# Side-chain swaps in a minibinder for a probable HU protein

The target was the probable DNA-binding protein HU from Desulfobulbales.

Target sequence: MKRMLKKDIIDSVSEELSMQKQDVSVAADVILETISNALARDRRVELRGFGSFSVRSRKPRTTKNPRTGQVMDIPERRTLHFTMSKSLKESLISDMD

Starting binder, the first incumbent: DSEYTVEVPLDSPDPVEDLIDVIFEAQEALLRKAGLSPEERRRRMRQAKIEGFRLMAEFRRNQ

The two are predicted to dock like this:
Amino acid sequence: MKRMLKKDIIDSVSEELSMQKQDVSVAADVILETISNALARDRRVELRGFGSFSVRSRKPRTTKNPRTGQVMDIPERRTLHFTMSKSLKESLISDMD
Amino acid sequence: DSEYTVEVPLDSPDPVEDLIDVIFEAQEALLRKAGLSPEERRRRMRQAKIEGFRLMAEFRRNQ
Repeated sequence: MKRMLKKDIIDSVSEELSMQKQDVSVAADVILETISNALARDRRVELRGFGSFSVRSRKPRTTKNPRTGQVMDIPERRTLHFTMSKSLKESLISDMD
Repeated sequence: DSEYTVEVPLDSPDPVEDLIDVIFEAQEALLRKAGLSPEERRRRMRQAKIEGFRLMAEFRRNQ
């Protein structure tokens, strides 16, 4: 599967900043790696004017399959969360100001 | 008020990239709800992608 959004970001930035697409792509990869590394260390990543990234962990639990009665162990589940900042929402919608 | 929170599972191959996709999809959805035309949404989303890149680059520089 192609990542069309990442390509769109690279193309848009390349055109806006007059940078080669290869250079923008390398910069994007470093940026994504930096965010990933911070999140892997349970650090909250806050980008002023954009939003915040965090990892949420759900504790492991044991439950019963209601159809079969079989006991199931549900392992720790981890999700990556993002909350959009209020200022981003306002700037995105309220262009008339 | 708004629930502008999105999430993806961490067990995917590229969860940060997946989340960024979902973030910009959510931004476009807000523009659709605001009634912007497809042309205006495309223009606004281009600007949003450039600004998002700048803000993420600023985070990287401060690490």

Every structure and binding outcome described here was computed, not measured.

## 1. Positions 8 and 19

For swapping binder valine 8 to isoleucine and leucine 19 to arginine, the predicted binding verdict was strongly unfavorable. No reliable complex emerged. Val8, in the binder's strand, had paired with target Leu80, while Leu19, in its first helix, had rested against target Phe53, Leu80 and Phe82. Burying a charge there was the likelier fault, though neither swap was tested alone.

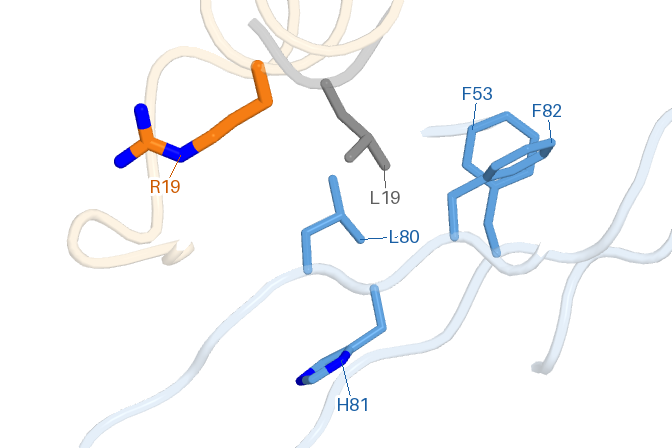
Leucine 19 to arginine near target Phe53, Leu80 and Phe82, with the old side chain gray, the new orange and target residues blue. Dashes in these pictures mark polar contacts in a single prediction; only those that persist from model to model count as bonds in the text.

## 2. Positions 17, 23 and 59

Swapping glutamate 17 to aspartate, isoleucine 23 to methionine and phenylalanine 59 to arginine was expected to weaken binding greatly. The mutant's placement was uncertain. Glu17 had formed salt bridges with target Arg3 and Lys6, and Ile23 had met target phenylalanines. Phe59, in the second helix, had covered target Ile35, Val45 and Leu47, a greasy patch probably ill suited to arginine.

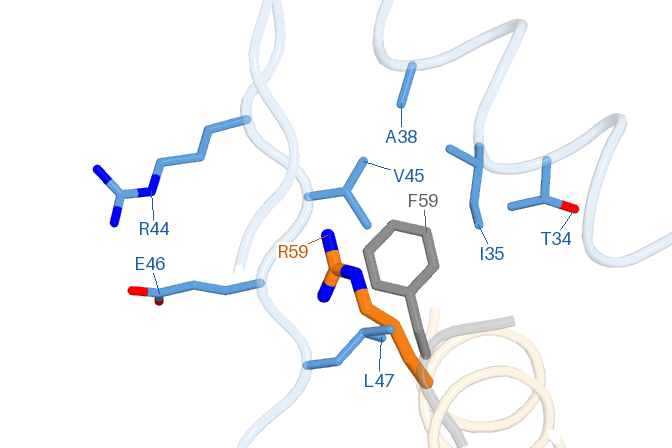
Phenylalanine 59 to arginine near target Ile35, Val45 and Leu47.

## 3. Positions 7, 27 and 59

With glutamate 7 changed to aspartate, glutamine 27 to isoleucine and phenylalanine 59 to tyrosine, predicted binding stayed put. Asp7 kept the hydrogen bond to target His81, and Ile27 retained target Leu92 but lost Met84. Tyr59 preserved the old ring's contacts, suggesting that either aromatic residue served. The incumbent stayed.

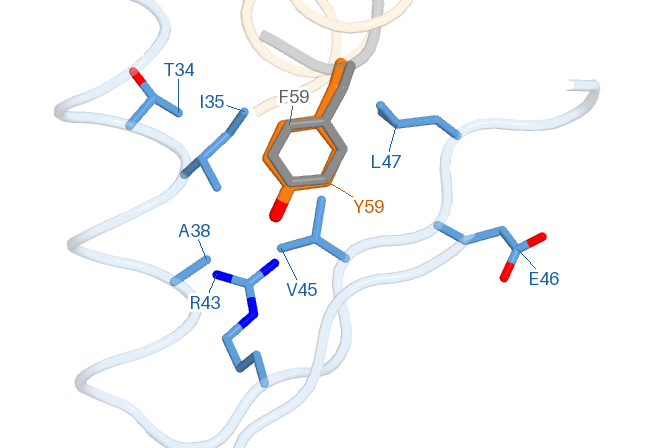
Phenylalanine 59 to tyrosine beside target Thr34, Ile35, Val45 and Leu47.

## 4. Positions 10 and 52

Swapping leucine 10 to phenylalanine and glycine 52 to arginine was predicted to leave the binder far less able to bind. No dependable structure resulted. Leu10, in a loop, had nestled against target Val55, Arg78 and Thr79, while Gly52 had grazed target Phe50. Either a crowded ring or a charge beside Phe50 could have been responsible.

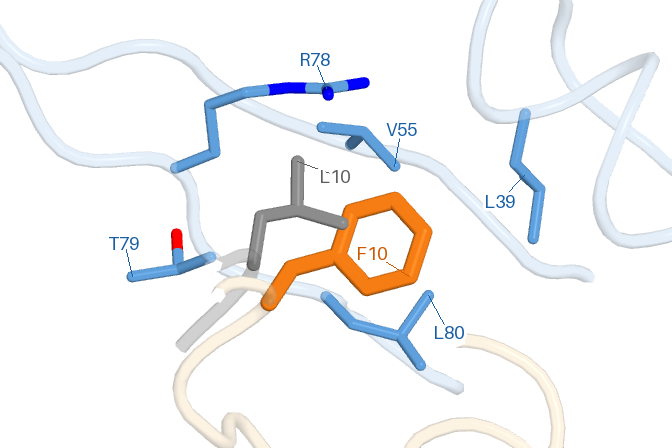
Leucine 10 to phenylalanine near target Val55, Arg78 and Thr79.

## 5. Position 14

The aspartate 14 to tryptophan mutant probably bound much less strongly, according to the prediction. This loop residue gave up a salt bridge with target Arg3 to lie against target Leu39, Val55 and Arg78. The binder's strand also lost contacts with target Phe82, Thr83 and Lys89, so accommodating the ring apparently cost more than it returned.

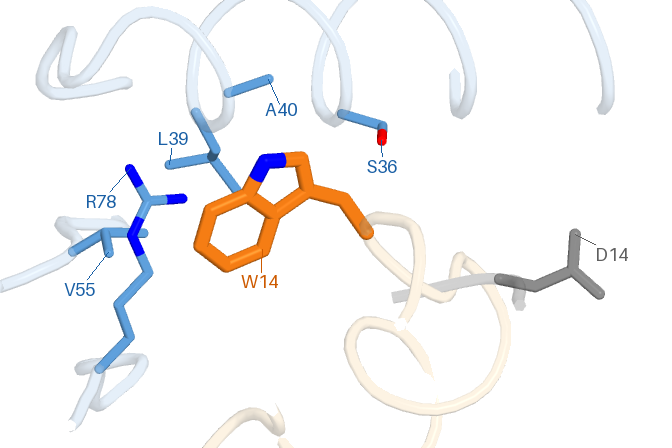
Aspartate 14 to tryptophan with target Leu39, Val55 and Arg78.

## 6. Positions 19, 49 and 60

For leucine 19 to phenylalanine, lysine 49 to leucine and arginine 60 to lysine, the computed verdict was strongly unfavorable. Phe19 reached target Leu32, Ile35, Ser36 and Leu39 but left Phe82. Leu49 forfeited a salt bridge with target Asp8, while Lys60 kept the old contacts. The larger ring may have unsettled the hydrophobic core, but no swap was isolated.

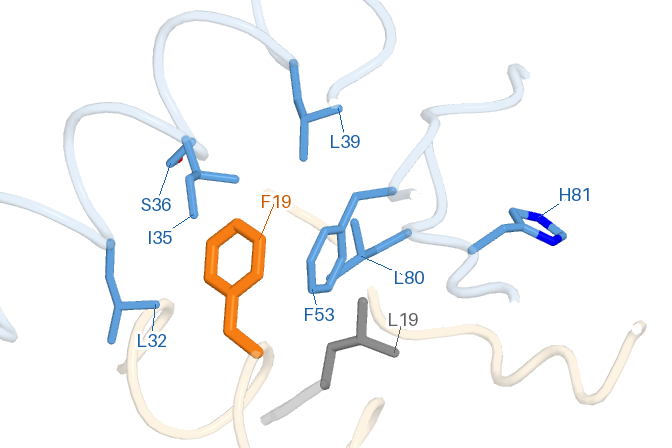
Leucine 19 to phenylalanine among target Leu32, Ile35, Phe53 and Leu80.

## 7. Position 47

Swapping glutamine 47 to arginine was expected to improve binding. The glutamine, in the second helix, had no lasting partner. Arginine hydrogen-bonded to the backbone of target Ser91, and binder Arg44 gained a bond to that of target Ile93. A long, positive hydrogen-bond donor plausibly suited this helix end and the acidic tail beyond it. The mutant became the incumbent.

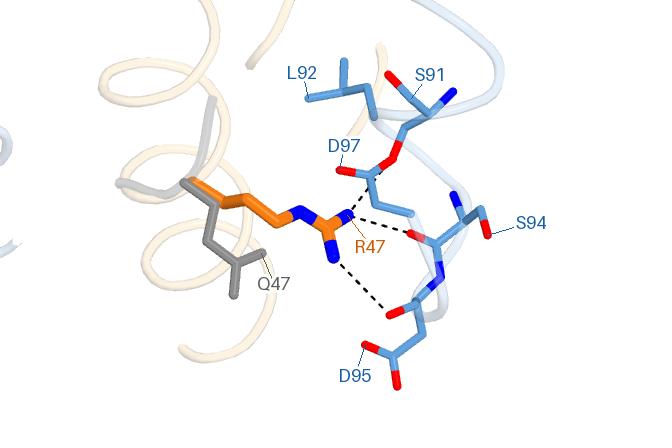
Glutamine 47 to arginine near target Ser91, Asp95 and Asp97.

## 8. Positions 8 and 18

When valine 8 became tyrosine and aspartate 18 became glutamine, predicted binding went down. Tyr8 hydrogen-bonded to target Ser36, and its backbone partner changed from target Leu80 to Arg78 as the binder shifted. Gln18 lost the salt bridge with target Arg3. Either the added bulk or the missing charge could explain the decline.

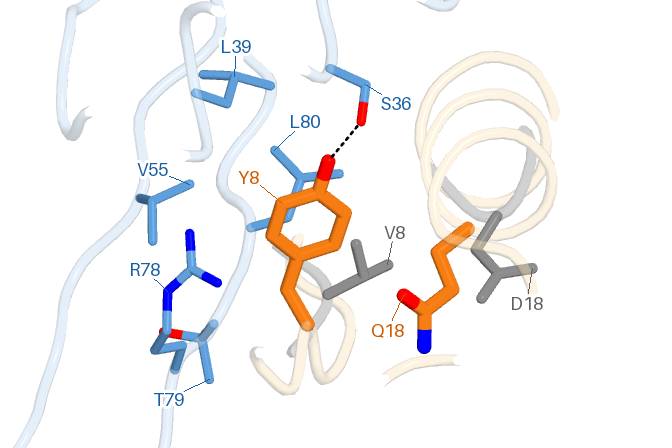
Valine 8 to tyrosine and aspartate 18 to glutamine near target Ser36, Arg78 and Leu80.

## 9. Positions 19 and 44

The mutant carrying leucine 19 to arginine and arginine 44 to glutamate was predicted to be far less able to bind. It found no convincing position on the target. Arg44 had bonded to the backbone of target Leu92 and Ile93, near Asp95. Glutamate could not donate those bonds and might repel the aspartate, although Arg19, shared with the first mutant, may have been enough.

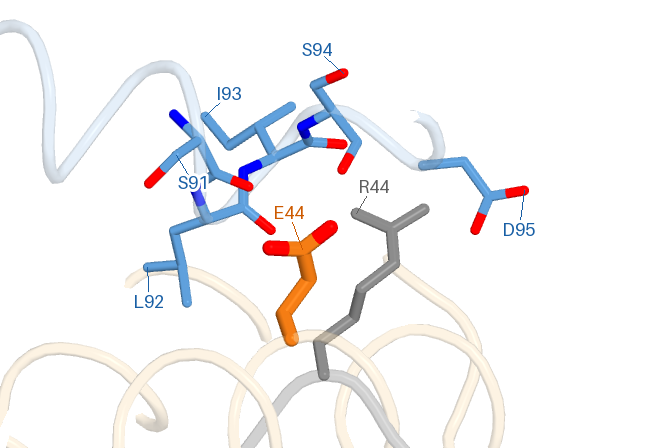
Arginine 44 to glutamate near target Leu92, Ile93 and Asp95.

## 10. Positions 30 and 49

The mutant with leucine 30 to phenylalanine and lysine 49 to isoleucine probably bound more strongly, as modelled. Phe30, in the first helix, added target Lys89 and Ile93 to Met84 and Leu92. Ile49 traded the salt bridge with target Asp8 for packing against Asp8, Ile9 and Ser12. The binder's strand also changed register, its Val6 pairing with target Leu80 instead of Phe82. Broader packing may have helped, and both swaps were carried forward.

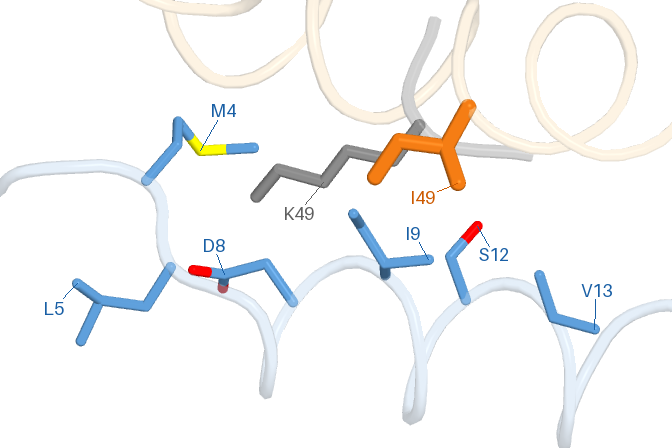
Lysine 49 to isoleucine beside target Asp8, Ile9 and Ser12.

## 11. Position 21

For aspartate 21 to leucine, the predicted verdict was unfavorable. The aspartate, in the first helix, had formed a salt bridge with target Arg3, which leucine merely brushed. Losing a charge pair without gaining much packing probably explained the result.

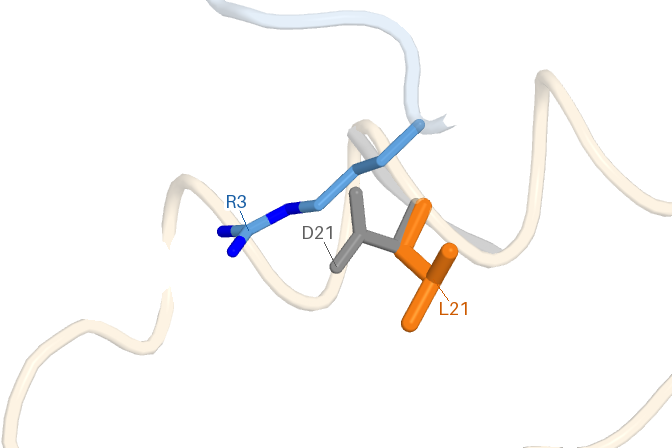
Aspartate 21 to leucine beside target Arg3.

## 12. Positions 21, 36 and 60

Swapping aspartate 21 to leucine, leucine 36 to phenylalanine and arginine 60 to alanine was expected to improve binding. Leu21 again gave up the salt bridge. Phe36, in the loop between the helices, reached target Ile93, where leucine had made no regular contact. Ala60 kept target Ile31 and Thr34 but released Val30. Since Leu21 alone had been unfavorable, the gain presumably came from one or both companions. All three entered the incumbent.

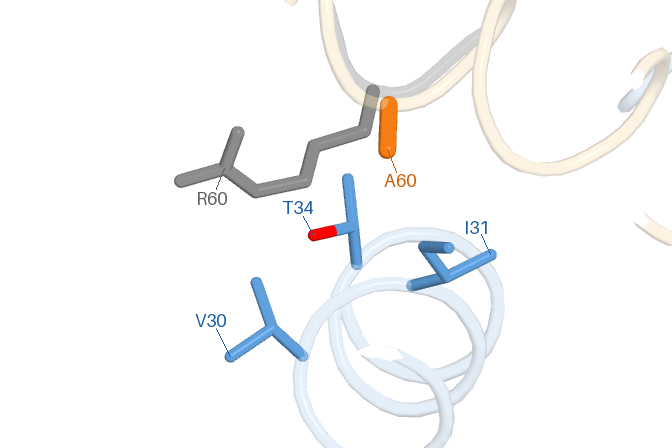
Arginine 60 to alanine near target Val30, Ile31 and Thr34.

## 13. Positions 22 and 24

With valine 22 changed to alanine and phenylalanine 24 to leucine, predicted binding went down. Ala22 no longer reached target Phe53, Leu80 or Phe82, and Leu24 kept target Ile9 but lost Met4. The binder shifted, its strand returning toward the original register. Smaller side chains on the first helix probably left the interface underfilled.

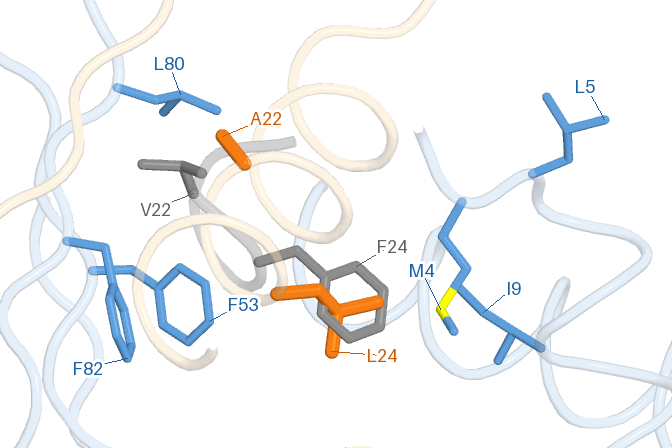
Valine 22 to alanine and phenylalanine 24 to leucine with target Met4, Ile9, Phe53 and Phe82.

## 14. Positions 3 and 28

Swapping glutamate 3 to threonine and glutamate 28 to valine was predicted to leave the binder less able to bind. Thr3 lay against target Thr83, losing glutamate's hydrogen bond to target His81, while residue 28 remained peripheral. The binder moved and its strand changed partners, suggesting that Glu3 had helped hold the register.

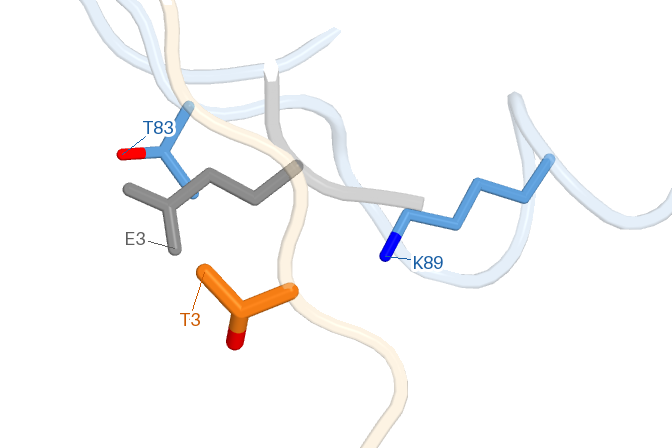
Glutamate 3 to threonine near target Thr83 and Lys89.

## 15. Positions 4, 23 and 42

The mutant with tyrosine 4 to phenylalanine, isoleucine 23 to methionine and arginine 42 to glutamate probably bound about as strongly, by the prediction. Phe4 kept its backbone pairing with target Phe82, and Met23 added that residue to target Phe50 and Phe53. Glu42 lost bonds to target Lys2 and Asp8. Gains and losses may have cancelled, and the incumbent stayed.

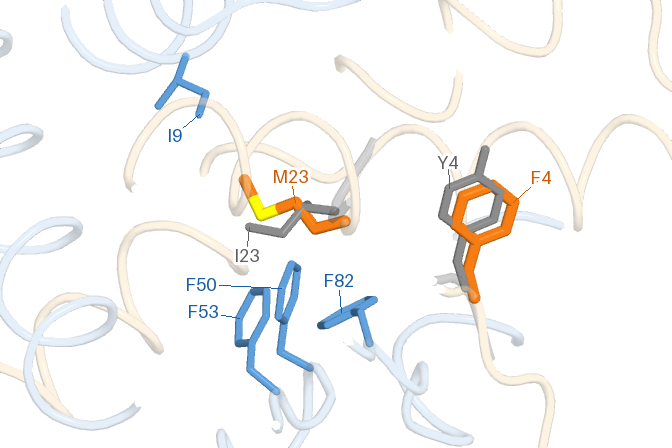
Isoleucine 23 to methionine and tyrosine 4 to phenylalanine near target Phe50, Phe53 and Phe82.

## 16. Position 52

For glycine 52 to tryptophan, the computed verdict was neutral. The ring settled against target Ile9 and Phe50, while binder Met56 and Phe59 lost target Leu47 and Thr34, respectively. The site evidently had room for uncharged bulk, but the swap was not kept.

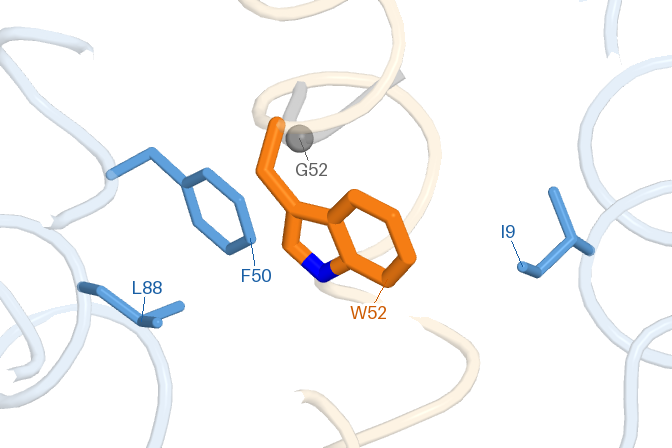
Glycine 52 to tryptophan beside target Ile9 and Phe50.

## 17. Position 38

Swapping proline 38 to aspartate was expected to leave binding much as it was. Both residues, at the start of the second helix, touched only target Met1. Binder Glu25 gained a salt bridge with target Arg3, to no evident benefit, and the incumbent stayed.

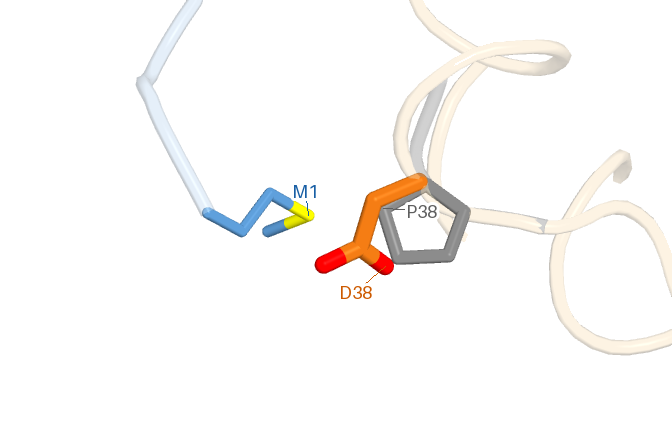
Proline 38 to aspartate beside target Met1.

## 18. Positions 31 and 49

When leucine 31 became glutamine and isoleucine 49 became arginine, predicted binding went down. Gln31 stayed against target Leu92 and added a hydrogen bond to its backbone. Arg49 lost target Ser12 and formed no salt bridge with Asp8, and the binder's strand slipped toward its original register. Polar replacements may have packed less well, though their effects were not separated.

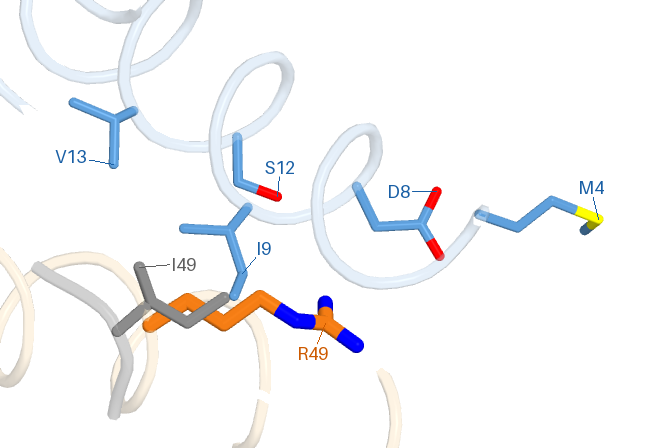
Isoleucine 49 to arginine near target Asp8, Ile9 and Ser12.

## What the predictions favored

The best design was mutant 12, predicted to bind far better than the start, with a confidently modelled interface. It carried Leu21, Phe30, Phe36, Arg47, Ile49 and Ala60.

Final sequence: DSEYTVEVPLDSPDPVEDLILVIFEAQEAFLRKAGFSPEERRRRMRRAIIEGFRLMAEFARNQ

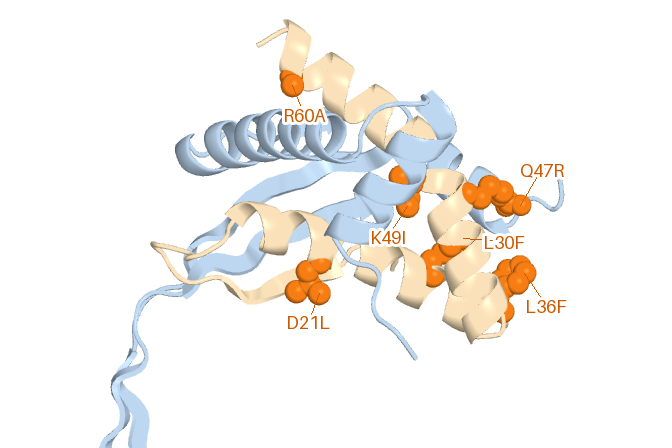
The final complex, with the target pale blue, the binder pale orange and side chains differing from the start as orange spheres.

The predictions favored a well-fitted hydrophobic core. Binder Leu19, Val22 and Ile23 covered the target surface around Phe53, while Phe59, or tyrosine, covered target Ile35, Val45 and Leu47. The binder's strand paired with target Arg78, Leu80 and Phe82, with Glu3 bonding to target His81.

Around that core, the favored designs placed binder Phe30 and Phe36 against target Ile93 and binder Ile49 against target Ile9, although these arrived in combined swaps. The only improvement traced to a single swap was binder Arg47, which joined Arg44 in engaging the target's backbone and acidic tail.

The predictions argued against tryptophan at binder position 14 and against losing the acid at 21 on its own. Less certainly, because the swaps came in groups, they disfavored arginine at 19 or 59, large rings at 8, 10 or 19, smaller side chains at 22 and 24, and a negative charge at 44.